# Designing a nanobody against a Nocardia TetR family regulator

An aspartate on a helix sits amid the binding site, ringed by a serine and aromatic side chains of the starting nanobody. It belongs to the target, a TetR family transcriptional regulator C-terminal domain-containing protein from Nocardia. All structures and binding effects here were computed, not measured.

Target: MGPTATRVGGERLAAVIEKITASRPAQQWLDALIGWWVNALETSSFRTGCPIVGAALAESEPGVQAAAGAVFADWHEKLGSAMETAGLPAEESASLASFVFSAMEGAIVQARAMKSTQPLVDAQQQLGVLFDHYLGAAK

Starting nanobody: QVQLQESGGGLVQAGGSLRLSCAVSGITNGKYSVYWYRQAPGKQRELVAIIFFNGGTKYADSAKGRFTISRDNTKNTVYLQMDNLKPEDTAVYYCNADYNGDYYWGQGTQVTVSS

Modelled complex:
């Protein structure tokens, strides 16, 4: 997988993030994102995860790793900007968006290895508490 | 194509009960969450209850202890059991499904609680 293929692979989730944040109230965004991954994992019988994680770990491919870094940055920006527009504090929006993807990617890695969506279910529950905190503070 | 059809609304006296149904068609494989919202005249639409894709549930404070959301997977239908109804529960109730990155609304069902 080259740098261009890595960037193209990232565009699928970027489009999903944009669709979700444009169409739903903010309190539904986390459920929608995690639910999307649950269905993707179950549909592939846990054979397919996030292709960007593989790209990020390609130590012999610095161009691929850099493209993966750019994809993560784009995802953080899209969700963080949506959170800010929804009324969450600007400083917390950037940090929260980064953390959401950190937790979600870790859950996907574990879900593949364990052949179970339970890590994503647990991530939804715990991140949901955090989301409700910030959404309550905003309004 | 995914479609949601609410039913079970109507007129009921305070203290009474109703069971709303949200029949989901067009989702044959995969998991989805269902949200019940309500909107009274002149008010913003508000969340009432959620049943998540994994079966977990969550309730708005106004619904806790009185309303129960449940799912029958064999009928692909989500229910909202509403007990001890109050006049302030009067609203149009909407179900909403979130599936695979897409977001669907039903047409709504009127619930009217008389004093």
């Amino acid at each position: 997988m080259g740098p261009t293929a890595t960037r193209v692979g990232g565009e699928r989730l970027a489009a999903v993030i944009e669709k979700i944040t444009a169409s739903r109230p903010a309190q539904q965004w986390l459920d929608a994102l995690i639910g999307w991954w649950v269905n993707a994992l179950e549909t592939s019988s846990f054979r397919t995860g996030c292709p960007i994680v593989g790209a990020a770990l390609a130590e012999s491919e610095p161009g691929v790793q850099a493209a993966a870094g750019a994809v993560f940055a784009d995802w953080h920006e899209k969700l963080g900007s949506a959170m800010e527009t929804a009324g969450l504090p600007a400083e917390e929006s950037a940090s929260l968006a980064s953390f959401v993807f950190s937790a979600m990617e870790g859950a996907i890695v574990q879900a593949r290895a364990m052949k179970s969506t339970q890590p994503l279910v647990d991530a939804q529950q715990q991140l949901g508490v955090l989301f409700d905190h910030y959404l309550g503070a905003a309004k | 194509q995914v479609q949601l059809q609410e039913s079970g609304g109507g007129l009921v006296q305070a203290g009474g009960s109703l069971r709303l149904s949200c029949a989901v068609s067009g989702i044959t494989n995969g998991k989805y969450s269902v949200y019940w919202y309500r909107q009274a005249p002149g008010k913003q639409r508000e969340l009432v209850a959620i049943i998540f894709f994994n079966g977990g549930t969550k309730y708005a404070d106004s619904a806790k202890g009185r309303f129960t959301i449940s799912r029958d997977n064999t009928k692909n239908t989500v229910y909202l059991q509403m007990d001890n109804l109050k006049p302030e529960d009067t609203a149009v109730y909407y179900c909403n499904a979130d599936y695979n990155g897409d977001y669907y609304w039903g047409q709504g069902t009127q619930v009217t609680v008389s004093s």

Numbering runs sequentially along each chain, without an antibody scheme. Every mutation was made in the nanobody, on the current lead, which was initially the starting design.

## Trial 1: Y35->Q

Y35->Q appeared unfavorable to predicted binding. The CDR1 tyrosine had rested against target Q28 and hydrogen-bonded to target D31, the central aspartate. The shorter glutamine kept only the Q28 contact, and binder Y37 and Y103 also lost their packing there.

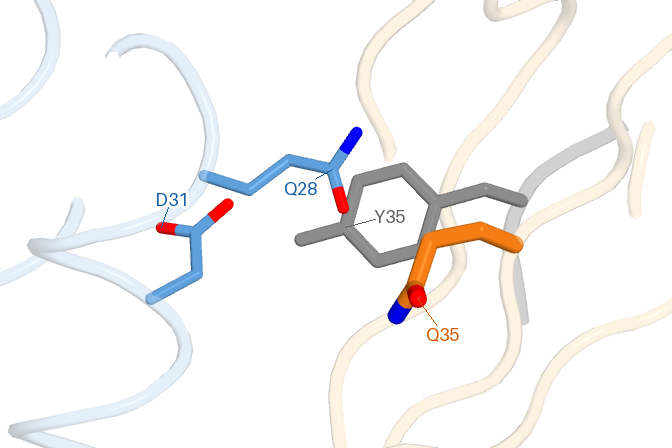
Y35->Q beside target Q28 and D31, with the old side chain gray, the new one orange and target residues blue. Throughout, dashed lines are the polar contacts of just the one model drawn; the description keeps to bonds found in a majority of the models.

## Trial 2: Y99->K

With Y99->K, the nanobody was predicted to bind far more loosely. Both side chains merely grazed target N39, which explains little. Elsewhere, binder K31 lost its backbone hydrogen bond to N39 and binder D98 left target A32, so the tyrosine may have supported the CDR3 loop's shape.

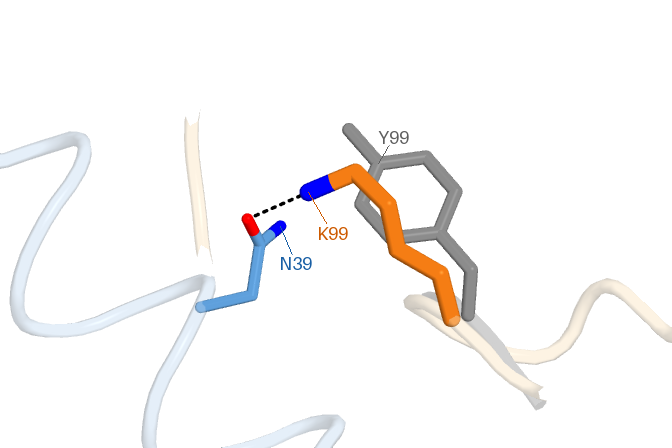
Y99->K near target N39.

## Trial 3: F53->M and N100->F

With F53->M and N100->F, the model underperformed the current lead. In CDR2, phenylalanine had covered target D31, I34, G35, V38 and Q124, while methionine reached only G35 and V38. In CDR3, F100 gained packing against target W36, N39 and A40. Neither mutation's effect was isolated.

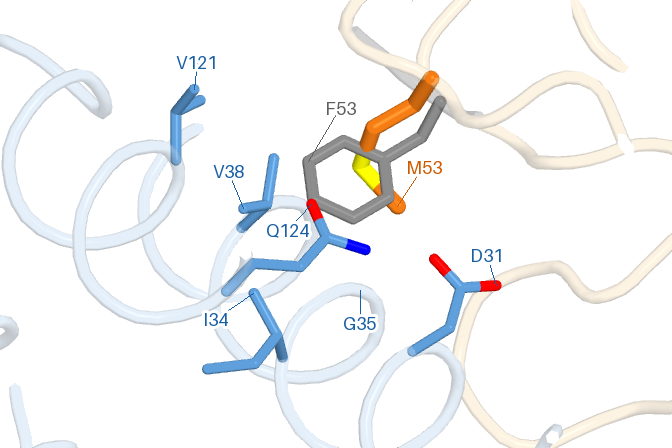
F53->M with target D31, I34, G35, V38, V121 and Q124.

## Trial 4: F52->Y

F52->Y seemed favorable to predicted binding and entered the current lead. Both CDR2 rings lay against target D31. A hydroxyl may suit these polar surroundings, but it made no evident hydrogen bond, leaving the gain unexplained.

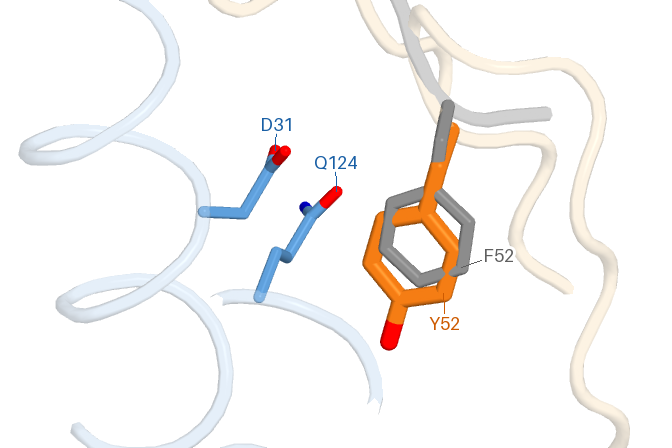
F52->Y beside target D31 and Q124.

## Trial 5: S33->K

After S33->K, expected binding was far weaker. The CDR1 serine had hydrogen-bonded to target D31, whereas the variant could not be placed reliably on the target. Although lysine complements aspartate in charge, it was probably too long for this space.

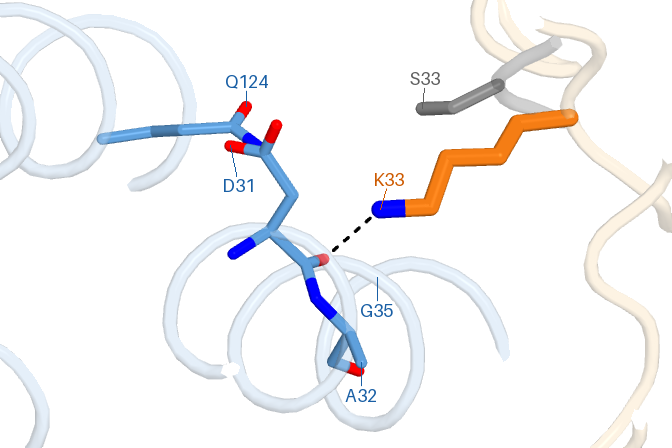
S33->K among target D31, A32, G35 and Q124.

## Trial 6: D102->Q

D102->Q fell short of the current lead in predicted binding. The CDR3 aspartate had formed a salt bridge with target K19 and a backbone hydrogen bond to target R24. Neutral glutamine made only a hydrogen bond to K19, suggesting that this basic patch favors a negative charge.

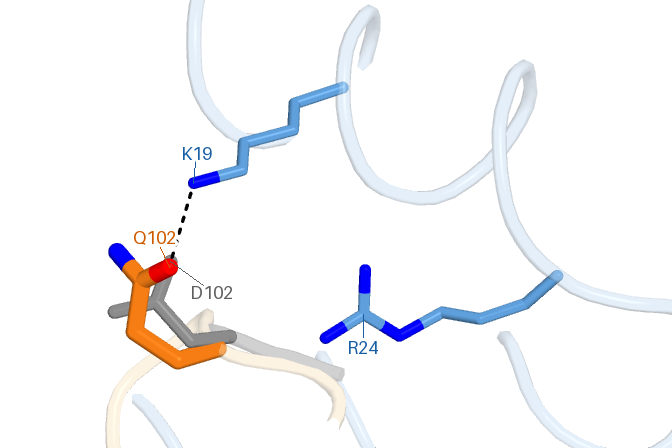
D102->Q near target K19 and R24.

## Trial 7: F53->S and Y103->A

F53->S with Y103->A looked strongly unfavorable to modeled binding. F53 had covered target I34, G35, V38 and Q124, and Y103 in CDR3 had leaned on target S23 and R24. Without both rings, no dependable complex emerged, perhaps because too much contact surface had gone.

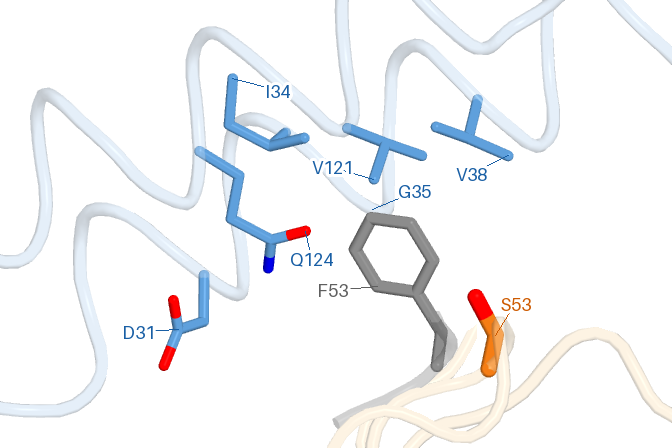
F53->S with target D31, I34, G35, V38, V121 and Q124.

## Trial 8: N96->D

With N96->D, the nanobody was expected to bind much more loosely, and its placement became uncertain. The CDR3 asparagine had hydrogen-bonded to target Q28. Aspartate has a similar shape but lacks the amide donor, and its charge may have been poorly accommodated at the interface.

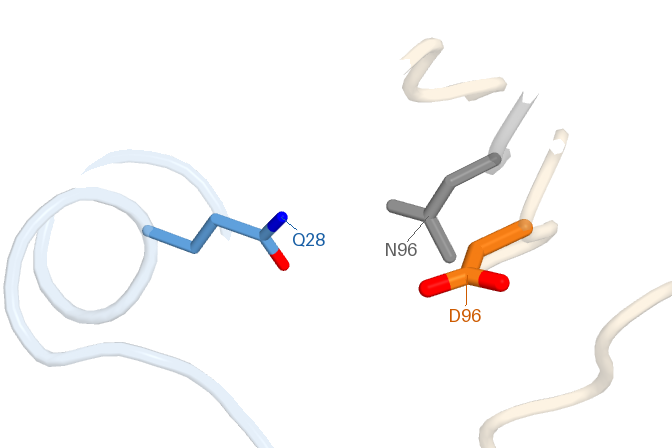
N96->D beside target Q28.

## Trial 9: Y35->F and Y99->F

Y35->F with Y99->F trailed the current lead in the predictions. F35 lay against target Q28 and D31 but could not hydrogen-bond to D31, while F99 still only brushed target N39. Binder Y37 lost its packing against Q28. Both replacements of Y35 thus lost the D31 bond, a plausible cause, although Y99->F may have contributed here.

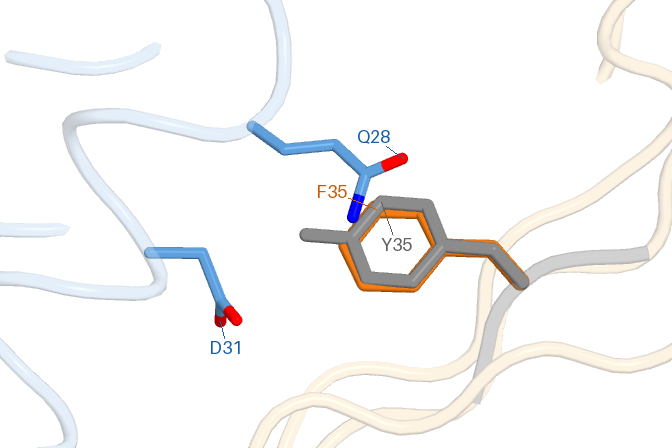
Y35->F beside target Q28 and D31.

## Trial 10: K58->Y

K58->Y appeared highly unfavorable to computed binding. The CDR2 lysine's salt bridge with target D132 gave way to a glancing contact. New framework contacts with target P25 and Q27 apparently did not compensate, and binder K31 lost its packing against target E42.

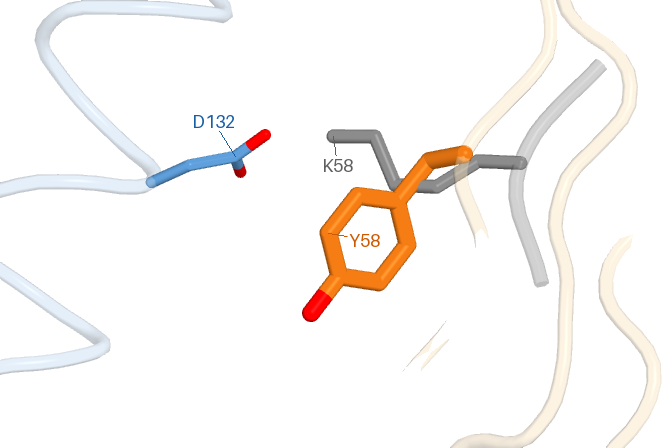
K58->Y near target D132.

## Trial 11: K31->R and D98->Q

After K31->R and D98->Q, predicted binding was far weaker, with no trustworthy arrangement of the complex. Binder K31 in CDR1 had formed a salt bridge with target E42. Binder D98 had formed one with target R24, despite lying near the like charge of target D31. Arginine preserved charge and glutamine did not, but either could have been responsible.

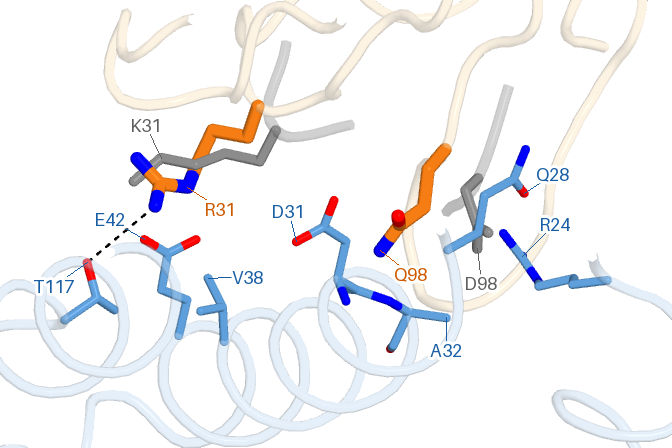
K31->R and D98->Q with target R24, Q28, D31, A32, V38 and E42.

## Trial 12: F53->W

With F53->W, the design outperformed the current lead in predicted binding and replaced it. Tryptophan kept target I34 and V38, gave up G35, and reached T117 and V121. It also hydrogen-bonded to target Q124 as binder N54 lost its own bond there. The larger ring, with its NH donor, seemed suited to a hydrophobic patch with a polar edge.

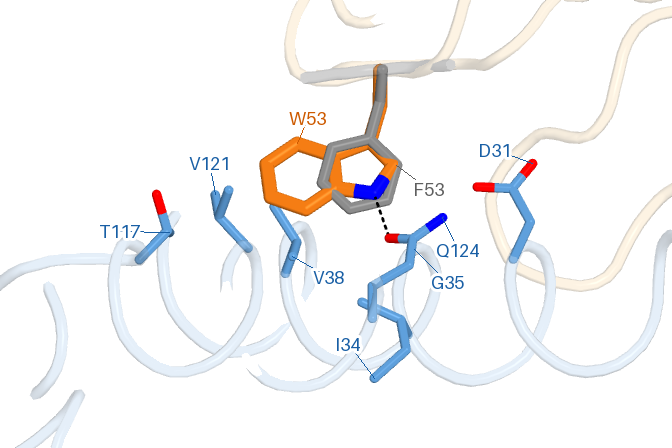
F53->W among target I34, G35, V38, T117, V121 and Q124.

## Trial 13: N54->Y and Y103->Q

N54->Y with Y103->Q seemed favorable to modeled binding, and both joined the current lead. In CDR2, Y54 extended asparagine's contact with target V121 to Q124 and Q125, while binder W53 gained target L120. Q103 kept target R24 but lost S23, and binder D102 lost its backbone bond to R24. Broader CDR2 packing could explain the gain, though neither mutation was tested alone.

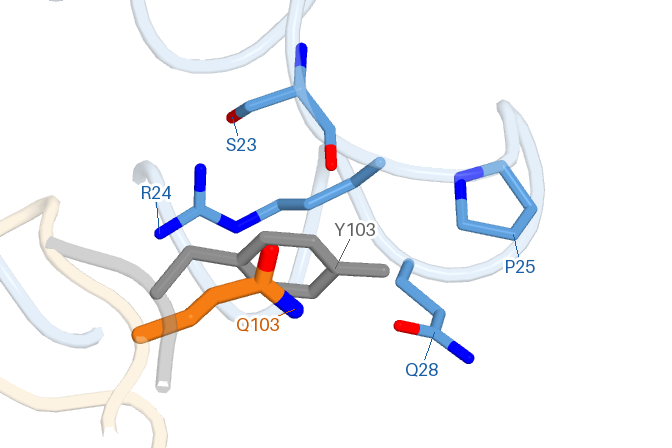
Y103->Q near target S23, R24, P25 and Q28.

## Trial 14: K31->V and W53->H

With K31->V and W53->H, the nanobody was predicted to bind about as before, and the current lead stayed. V31 traded the salt bridge to target E42 for packing against target V38 and N39. H53 kept target V38 and the hydrogen bond to Q124 but lost the wider patch. Binder N29 gained a hydrogen bond to target N39, so gains may have offset losses.

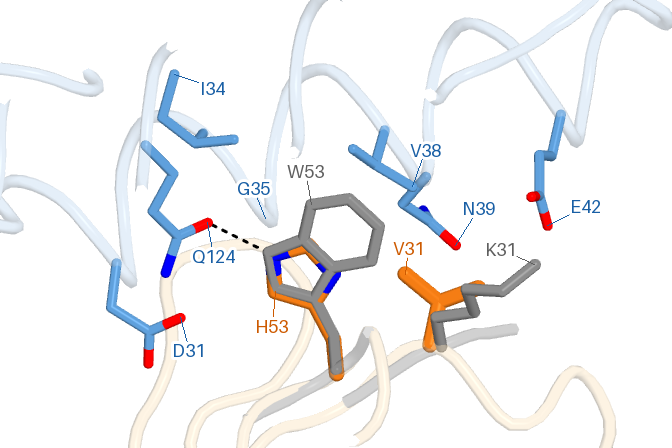
K31->V and W53->H with target I34, V38, N39, E42 and Q124.

## Trial 15: Y52->N

Y52->N underperformed the current lead in the model. Tyrosine had rested against target D31, whereas asparagine only skimmed D31 and Q124. Despite some new contacts elsewhere, polarity alone apparently could not replace the ring.

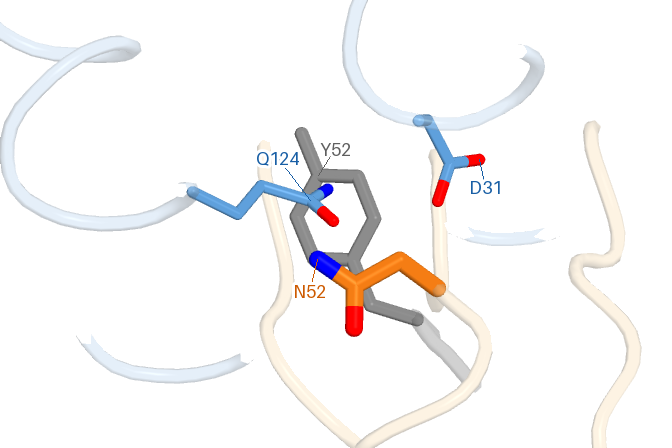
Y52->N beside target D31 and Q124.

## The final design

The best design carried F52->Y, F53->W, N54->Y and Y103->Q. Its predicted binding was far better than the start's, and its interface was modeled with confidence.

Final nanobody: QVQLQESGGGLVQAGGSLRLSCAVSGITNGKYSVYWYRQAPGKQRELVAIIYWYGGTKYADSAKGRFTISRDNTKNTVYLQMDNLKPEDTAVYYCNADYNGDQYWGQGTQVTVSS

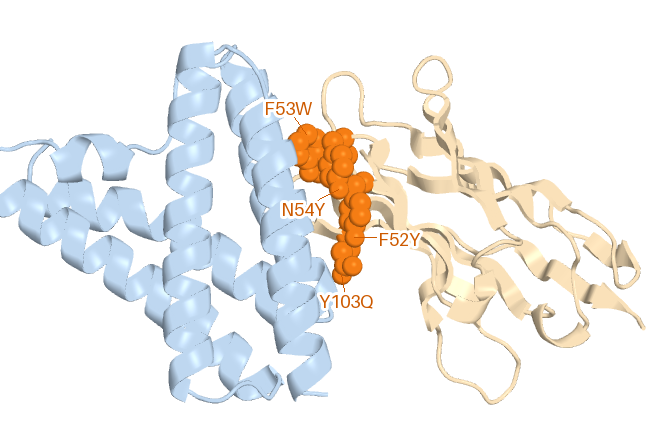
The final complex, with the target pale blue, the binder pale orange and side chains that differ from the start as orange spheres.

## What this target wants

The predictions favor aromatic residues in CDR2: Y52 against target D31, and W53 and Y54 over the patch around target V38, V121 and Q124. At the polar center, they favor small S33 and the Y35 hydroxyl as donors to target D31, and neutral N96 near target Q28. Farther out, they favor K58 opposite target D132, D102 opposite target K19 and, less certainly, D98 opposite target R24.

They argue against a long side chain at binder position 33, an acid at 96, lysine at 99, losing the ring at 52, or neutralizing 58 or 102. Binder K31's salt bridge and the ring at 103 appeared replaceable, though only alongside other mutations.